# Designing a nanobody against UPF0346 protein AMD00_10415

The target is UPF0346 protein AMD00_10415, from Bacillales: MNQSFYSYVQTFRGGGKNDEKSMFAEAAFHDHSFPKQSTDFHILSRYIEEKVDEEMSARVFDELWYLYELKYN

The starting nanobody, numbered sequentially along its chain, is: QVQLQESGGGLEQPGGSLRLSCATSGVNIKVHLMGWYRQAPGKQRELVATFFKVGYTRYADFVEGRFTISRDNAKNTVYLQMNGLRPEDTAVYYCHAFVQDLVTGEHSSYWGQGTQVTVSS

In silico complex, binder last:
């Protein structure tokens, strides 16, 4: 509830290259423009769609957002 | 074993409508979010819509209010009502589900085989 989406996503770092959520987390970590303090789905969703990064796909974002909501809401 | 089966594709004229359906089957599973994606020849698969829960959906910008995603939770079936069809909507439409195995607790993504939507020019 005090944890941003970015902070939650970073807990997935360190997985294998076949782990889509780990790869998303690594891409987000190296993306200096990522909205790191946001907890707003619409801000984050728009960022992902405008970024157009194959390692930060809309599908993996939606799955991570679902898990984030489940954990903190 | 989890299976997704799409239906409802076909040939339409511009401005026409189609309704896609996708049913998820399996034992000892919980089906979480479901969604629709599309892929035109030579293009990457792209999001069309995601159904998170009642009152919580999202659409790609190109949808522009023309499509509506809905879900019958009792049947684990997701629908895509497509109105105002355009030639650029021509693609194979794929159903997606994020599914939890209730025996192992593991989450996985599953895809259907796709249903063709063709809008004449």
């Amino acid at each position: 509830m005090n944890q941003s989406f970015y902070s939650y996503v970073q807990t997935f770092r360190g997985g294998g290259k076949n782990d889509e959520k780990s790869m998303f987390a690594e891409a987000a970590f190296h993306d200096h423009s990522f909205p790191k303090q946001s907890t707003d789905f619409h801000i984050l969703s728009r960022y992902i769609e405008e970024k157009v990064d194959e390692e930060m796909s809309a599908r993996v974002f939606d799955e991570l957002w679902y898990l984030y909501e489940l954990k903190y809401n | 074993q989890v299976q997704l089966q799409e239906s409802g594709g076909g040939l339409e004229q511009p401005g026409g409508s189609l309704r896609l359906s996708c049913a998820t089957s399996g034992v000892n599973i919980k089906v979480h979010l479901m969604g629709w994606y599309r892929q035109a020849p030579g293009k990457q698969r792209e999001l069309v819509a995601t159904f998170f829960k009642v009152g919580y959906t999202r659409y790609a910008d190109f949808v522009e209010g023309r499509f509506t995603i809905s879900r019958d939770n009792a049947k684990n079936t997701v629908y895509l009502q497509m109105n105002g069809l355009r030639p650029e909507d021509t693609a194979v439409y794929y159903c997606h589900a994020f599914v939890q195995d209730l025996v192992t607790g593991e989450h996985s993504s599953y895809w259907g085989q796709g249903t063709q939507v063709t809008v004449s020019s």

Every structure and outcome here reflects a computed view of the interface, not a laboratory measurement.

## Design 1

How would you rate K53→V/H107→L for affinity: positive, negative or null? Null, most likely, by prediction, so the starting nanobody remains the incumbent.

V53 reaches target Y66, where lysine makes no lasting contact, and L107 rests on target L67 as histidine does. Lost hydrogen bonds to target W65 and S45 may offset the added packing.

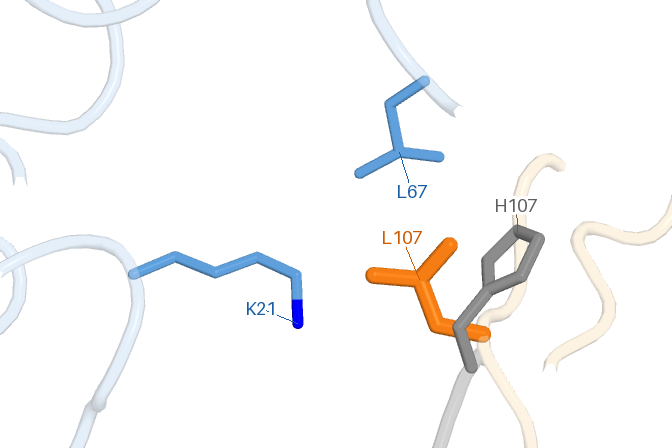
H107→L, with the old side chain gray, the new one orange, and target K21 and L67 blue. These views use one predicted model apiece and draw its polar contacts as dashes; the text follows the consensus of the predictions, so the two can differ.

## Design 2

Should H32→W/F98→K be avoided? Yes, predicted binding drops sharply.

In the incumbent, H32 hydrogen-bonds to target Y66, and F98 in CDR3 lies against target K21, E63, Y66 and L67. The variant cannot be placed reliably, perhaps because a charged lysine is a poor replacement for that ring.

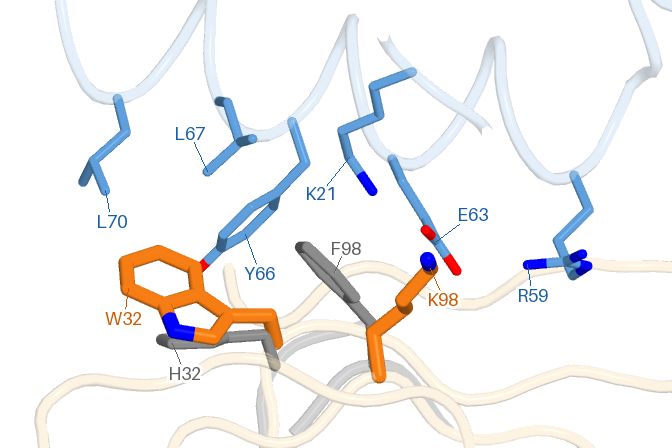
H32→W/F98→K overlaid on the incumbent's pose, near target K21, E63, Y66 and L67.

## Design 3

Is the H32→Y/R58→Y/H96→E variant a stronger binder than the incumbent? No, it is predicted to be far weaker.

No dependable complex emerges. Tyrosine cannot reproduce R58's salt bridges to target E49 and D62, and E96 would put an acid beside target E63, the histidine's hydrogen-bond partner. Either could contribute.

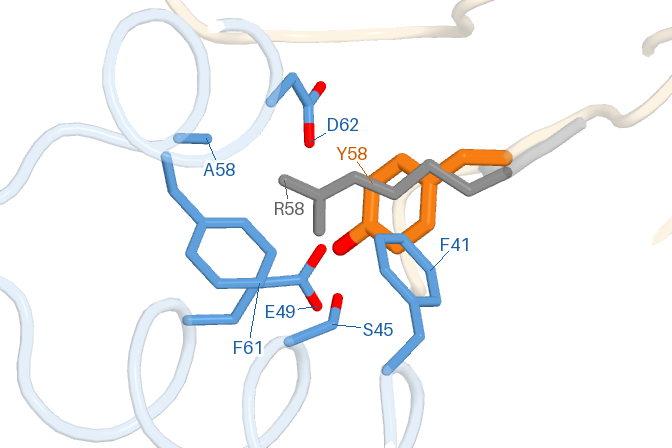
R58→Y overlaid on the incumbent's pose, near target F41, E49 and D62.

## Design 4

Does F52→H/F98→R/S109→E raise binding? It doesn't; it greatly lowers it in the model.

F52 in CDR2 normally nestles against target F41, D62 and W65, while S109 hydrogen-bonds to target R59 and E63. The new arrangement is uncertain, but making both phenylalanine positions polar plausibly sacrifices hydrophobic packing.

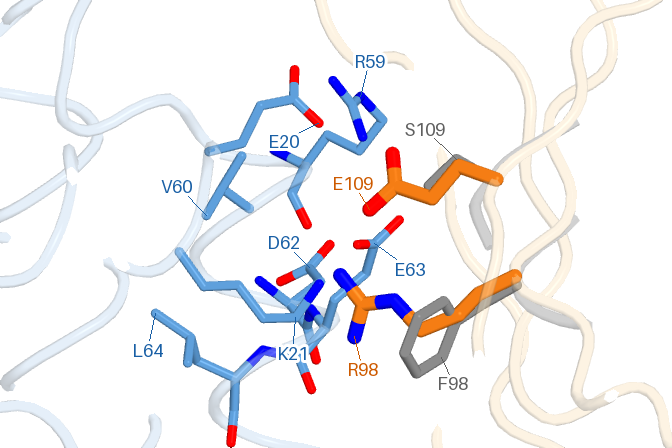
F98→R/S109→E overlaid on the incumbent's pose, near target K21, R59 and E63.

## Design 5

Is the F52→L/F98→W variant a weaker or stronger partner for the target? Much weaker, it appears from the prediction.

Both positions stay hydrophobic, yet no convincing binding mode remains. Shape may therefore matter: leucine lacks a flat face for target F41 and W65, and tryptophan could crowd target Y66 and L67.

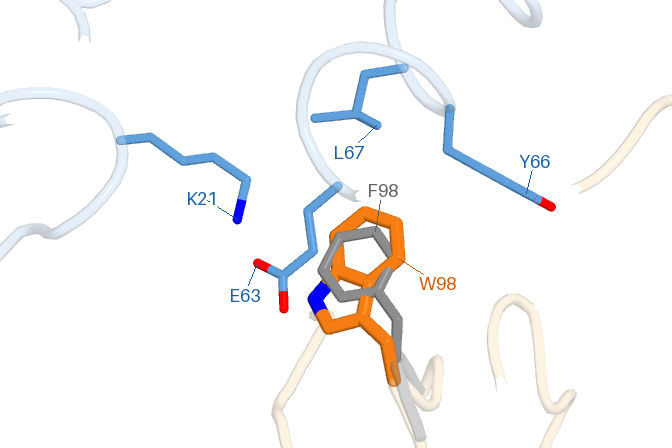
F98→W beside target K21, E63, Y66 and L67.

## Design 6

Is Y56→W/R58→I positive, negative or null for affinity? Strongly negative, the model suggests.

Both original CDR2 residues touch target F41, and Y56 hydrogen-bonds to target W65. The variant's contacts are unresolved, but isoleucine has no charge to offer the acids that R58 engages.

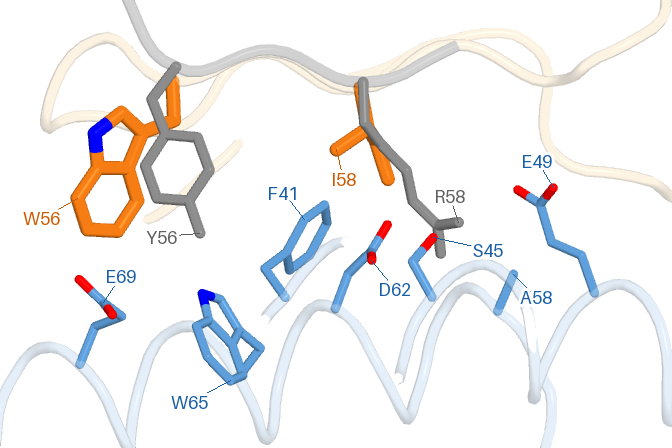
Y56→W/R58→I overlaid on the incumbent's pose, near target F41, E49, D62 and W65.

## Design 7

Should L33→Y/F52→R/H96→E be avoided? Yes, computed binding falls steeply.

L33 in CDR1 fits against target D62 and Y66, where tyrosine may be too bulky. The design also loses F52's ring and risks repelling target E63. Without a trustworthy structure, these remain guesses.

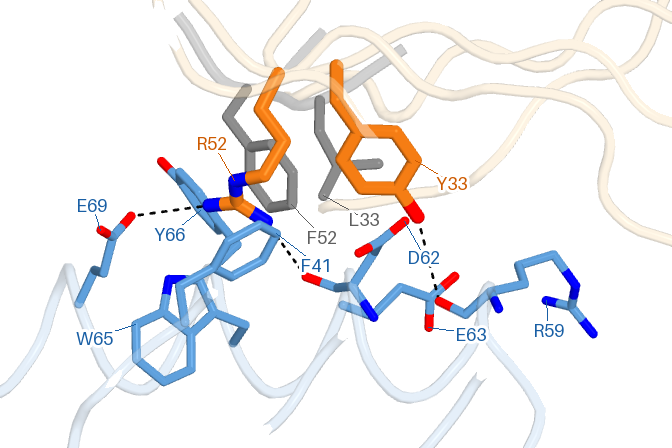
L33→Y/F52→R beside target F41, D62, W65 and Y66.

## Design 8

Does H32→Y/F52→R/S109→H bind more strongly than the incumbent? No, it is expected to bind far more weakly.

Arginine at 52 might seem suited to target D62, but the phenylalanine it replaces also contacts the target's aromatic F41 and W65. That loss could help explain why the nanobody finds no clear placement.

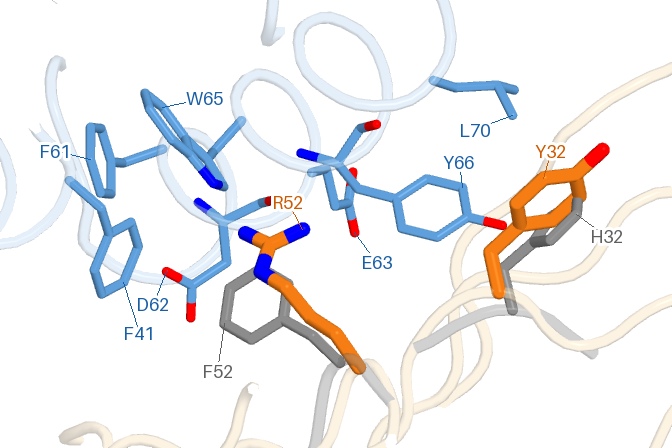
H32→Y/F52→R overlaid on the incumbent's pose, near target F41, D62, W65 and Y66.

## Design 9

Would you say H32→S/V54→N/Y56→R raises binding? It doesn't; predicted binding is much lower.

V54 has no regular partner, whereas H32 and Y56 lay their rings against target Y66 and F41, respectively. Losing those rings is a plausible cause, though the variant's geometry is unsettled.

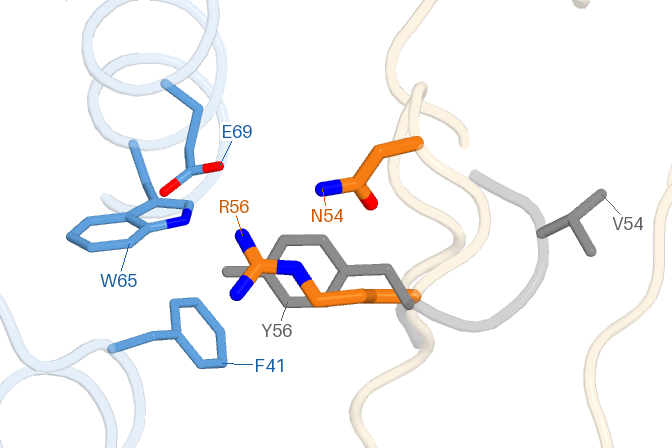
V54→N/Y56→R overlaid on the incumbent's pose, near target F41, W65 and E69.

## Design 10

Does H32→S/V54→T/V99→A make a weaker or stronger partner? Far weaker, as modelled.

Of the replaced residues, only H32 consistently touches the target, at Y66. The variant yields no reliable complex, and the old contacts do not readily explain so large a drop.

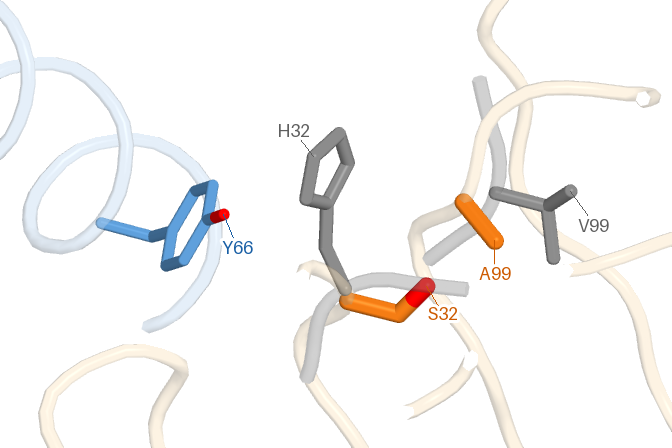
H32→S/V99→A overlaid on the incumbent's pose, near target Y66.

## Design 11

How does F52→S/F98→L/S109→D rate for affinity? Negative, according to the prediction.

The nanobody shifts on the target. L98 still meets target E63, Y66 and L67, but S52 loses the phenylalanine's contacts. D109 trades serine's hydrogen bonds for a negative charge near target E63, probably an unfavorable exchange.

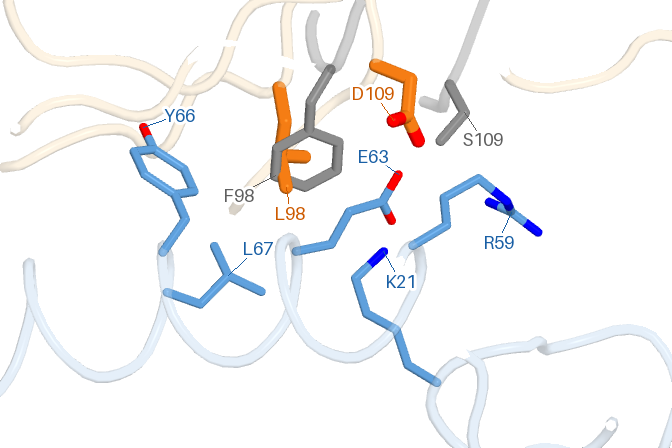
F98→L/S109→D beside target R59, E63, Y66 and L67.

## Design 12

Should K30→R/V54→N be avoided? Yes, modelled binding drops.

Neither position steadily touches the target before or after. Elsewhere, binder L33 leaves target Y66 and binder Y56 switches its hydrogen bond from target W65 to H42, while binder D61 gains a salt bridge to target R46. These mixed changes offer no clear explanation.

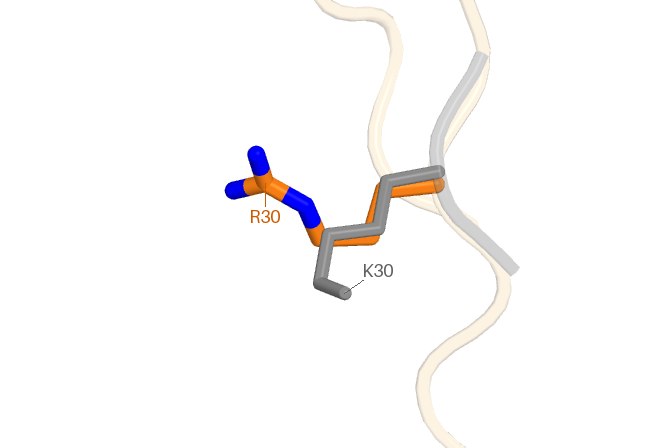
K30→R, with no target residue near enough to draw.

## Design 13

Is Y56→T/R58→Y a stronger binder than the incumbent? No, it is computed to be much weaker.

Threonine has less reach toward target F41 and W65, and the charge facing target E49 and D62 disappears. As in the earlier designs lacking R58, no credible pose results, although that substitution never comes alone.

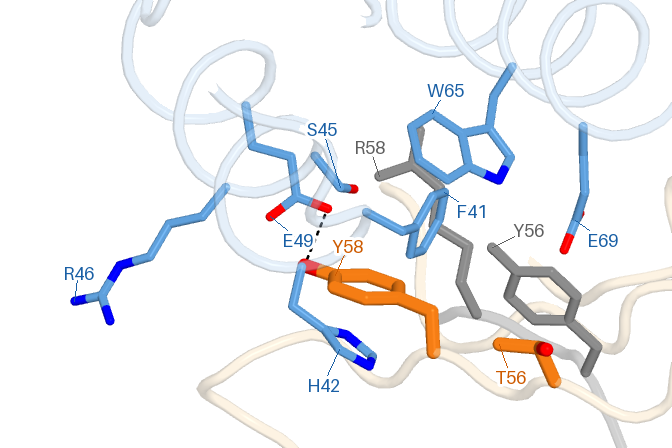
Y56→T/R58→Y beside target F41, S45, E49 and W65.

## Design 14

Does H32→A/K53→V/V99→A raise binding? It does in the prediction, and this design becomes the incumbent.

A32 only grazes target Y66, giving up histidine's hydrogen bond, but binder V53 now leans on that tyrosine and the backbone of binder V31 hydrogen-bonds to it. A99, like the valine before it, makes no persistent contact.

Alanine may leave room for this arrangement. However, K53→V appears in the neutral design 1, and small serine at 32 accompanies large losses, so the benefit may depend on the combination.

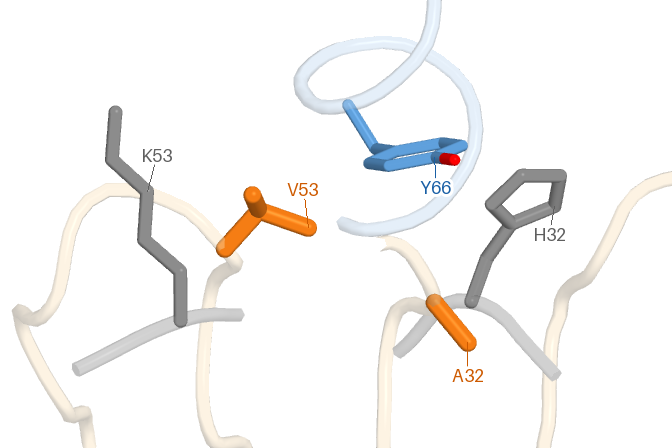
H32→A/K53→V beside target Y66.

## Design 15

Would you rate V31→A/F98→I positive, negative or null against the new incumbent? Very negative for predicted affinity.

The model cannot settle on a complex. V31 bonds to target Y66 through its backbone, which alanine retains, so suspicion falls more on replacing F98's flat ring with a branched side chain.

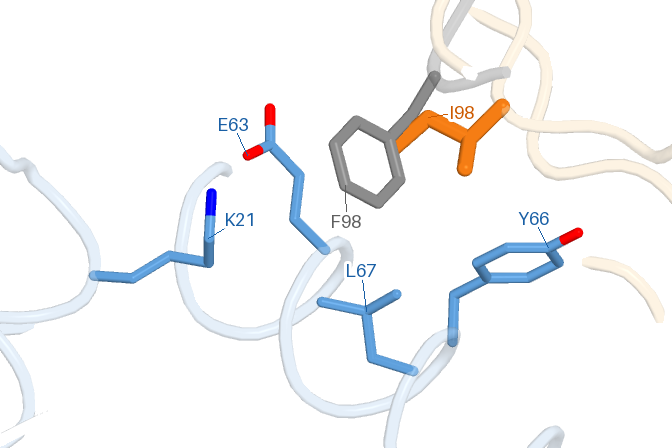
F98→I beside target K21, E63, Y66 and L67.

## Design 16

Is L33→Y/R58→Y positive, negative or null for affinity? Heavily negative, by the model's estimate.

In the incumbent, L33 sits against target D62, E63 and Y66, and R58 pairs with target E49 and D62. Crowding and lost charge pairing are both reasonable inferences, but the new contacts cannot be determined.

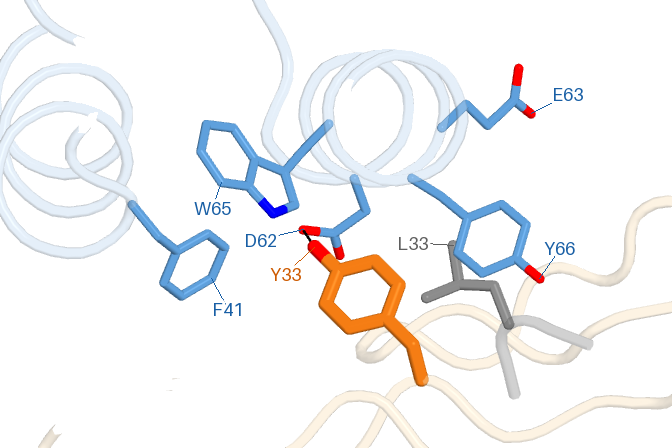
L33→Y beside target D62, E63, W65 and Y66.

## Design 17

Should V54→N/Y56→L be avoided? No, it boosts predicted binding, and both substitutions are kept.

L56 still packs against target F41 while giving up tyrosine's hydrogen bonds to target W65 and E69. N54, like valine, has no stable contact. Because V54→N also appears in weaker designs, leucine is the likelier contributor, though nothing isolates it. A compact hydrophobic side chain may suffice here, but the contacts alone do not explain the gain.

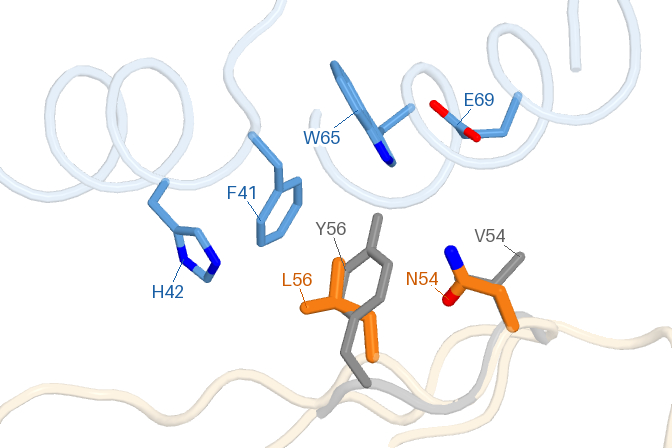
V54→N/Y56→L beside target F41, H42, W65 and E69.

## What the target wants

The best design carries H32→A/K53→V/V54→N/Y56→L/V99→A and is predicted to bind far better than the start, with a confidently modelled interface: QVQLQESGGGLEQPGGSLRLSCATSGVNIKVALMGWYRQAPGKQRELVATFFVNGLTRYADFVEGRFTISRDNAKNTVYLQMNGLRPEDTAVYYCHAFAQDLVTGEHSSYWGQGTQVTVSS

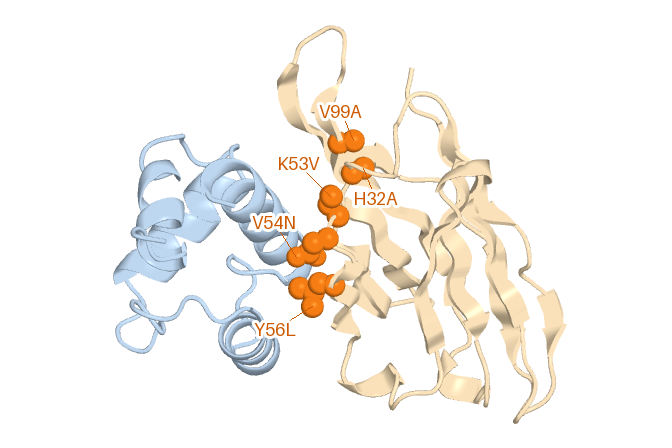
The final complex, with the target pale blue, the nanobody pale orange and the substituted side chains as orange spheres.

The predictions favor a binder that covers the aromatic residues on this helical surface. That means phenylalanine at 52 against target F41 and W65, phenylalanine at 98 against target Y66 and L67, and leucine at 56 against target F41. Around target Y66, they favor binder L33 with A32 and V53, alongside a backbone hydrogen bond from V31.

For the target's charged residues, they favor arginine at 58 to pair with target E49 and D62, and histidine at 96 and serine at 109 to hydrogen-bond to target E63. Binder T50 also bonds to target D62, and framework Y37 and W111 contact target R59, though these positions go untested.

The predictions disfavor replacing the binder's F52, R58 or F98, enlarging L33 to tyrosine, or placing acids at 96 or 109. Since every design combines substitutions, these preferences are inferences from recurring patterns.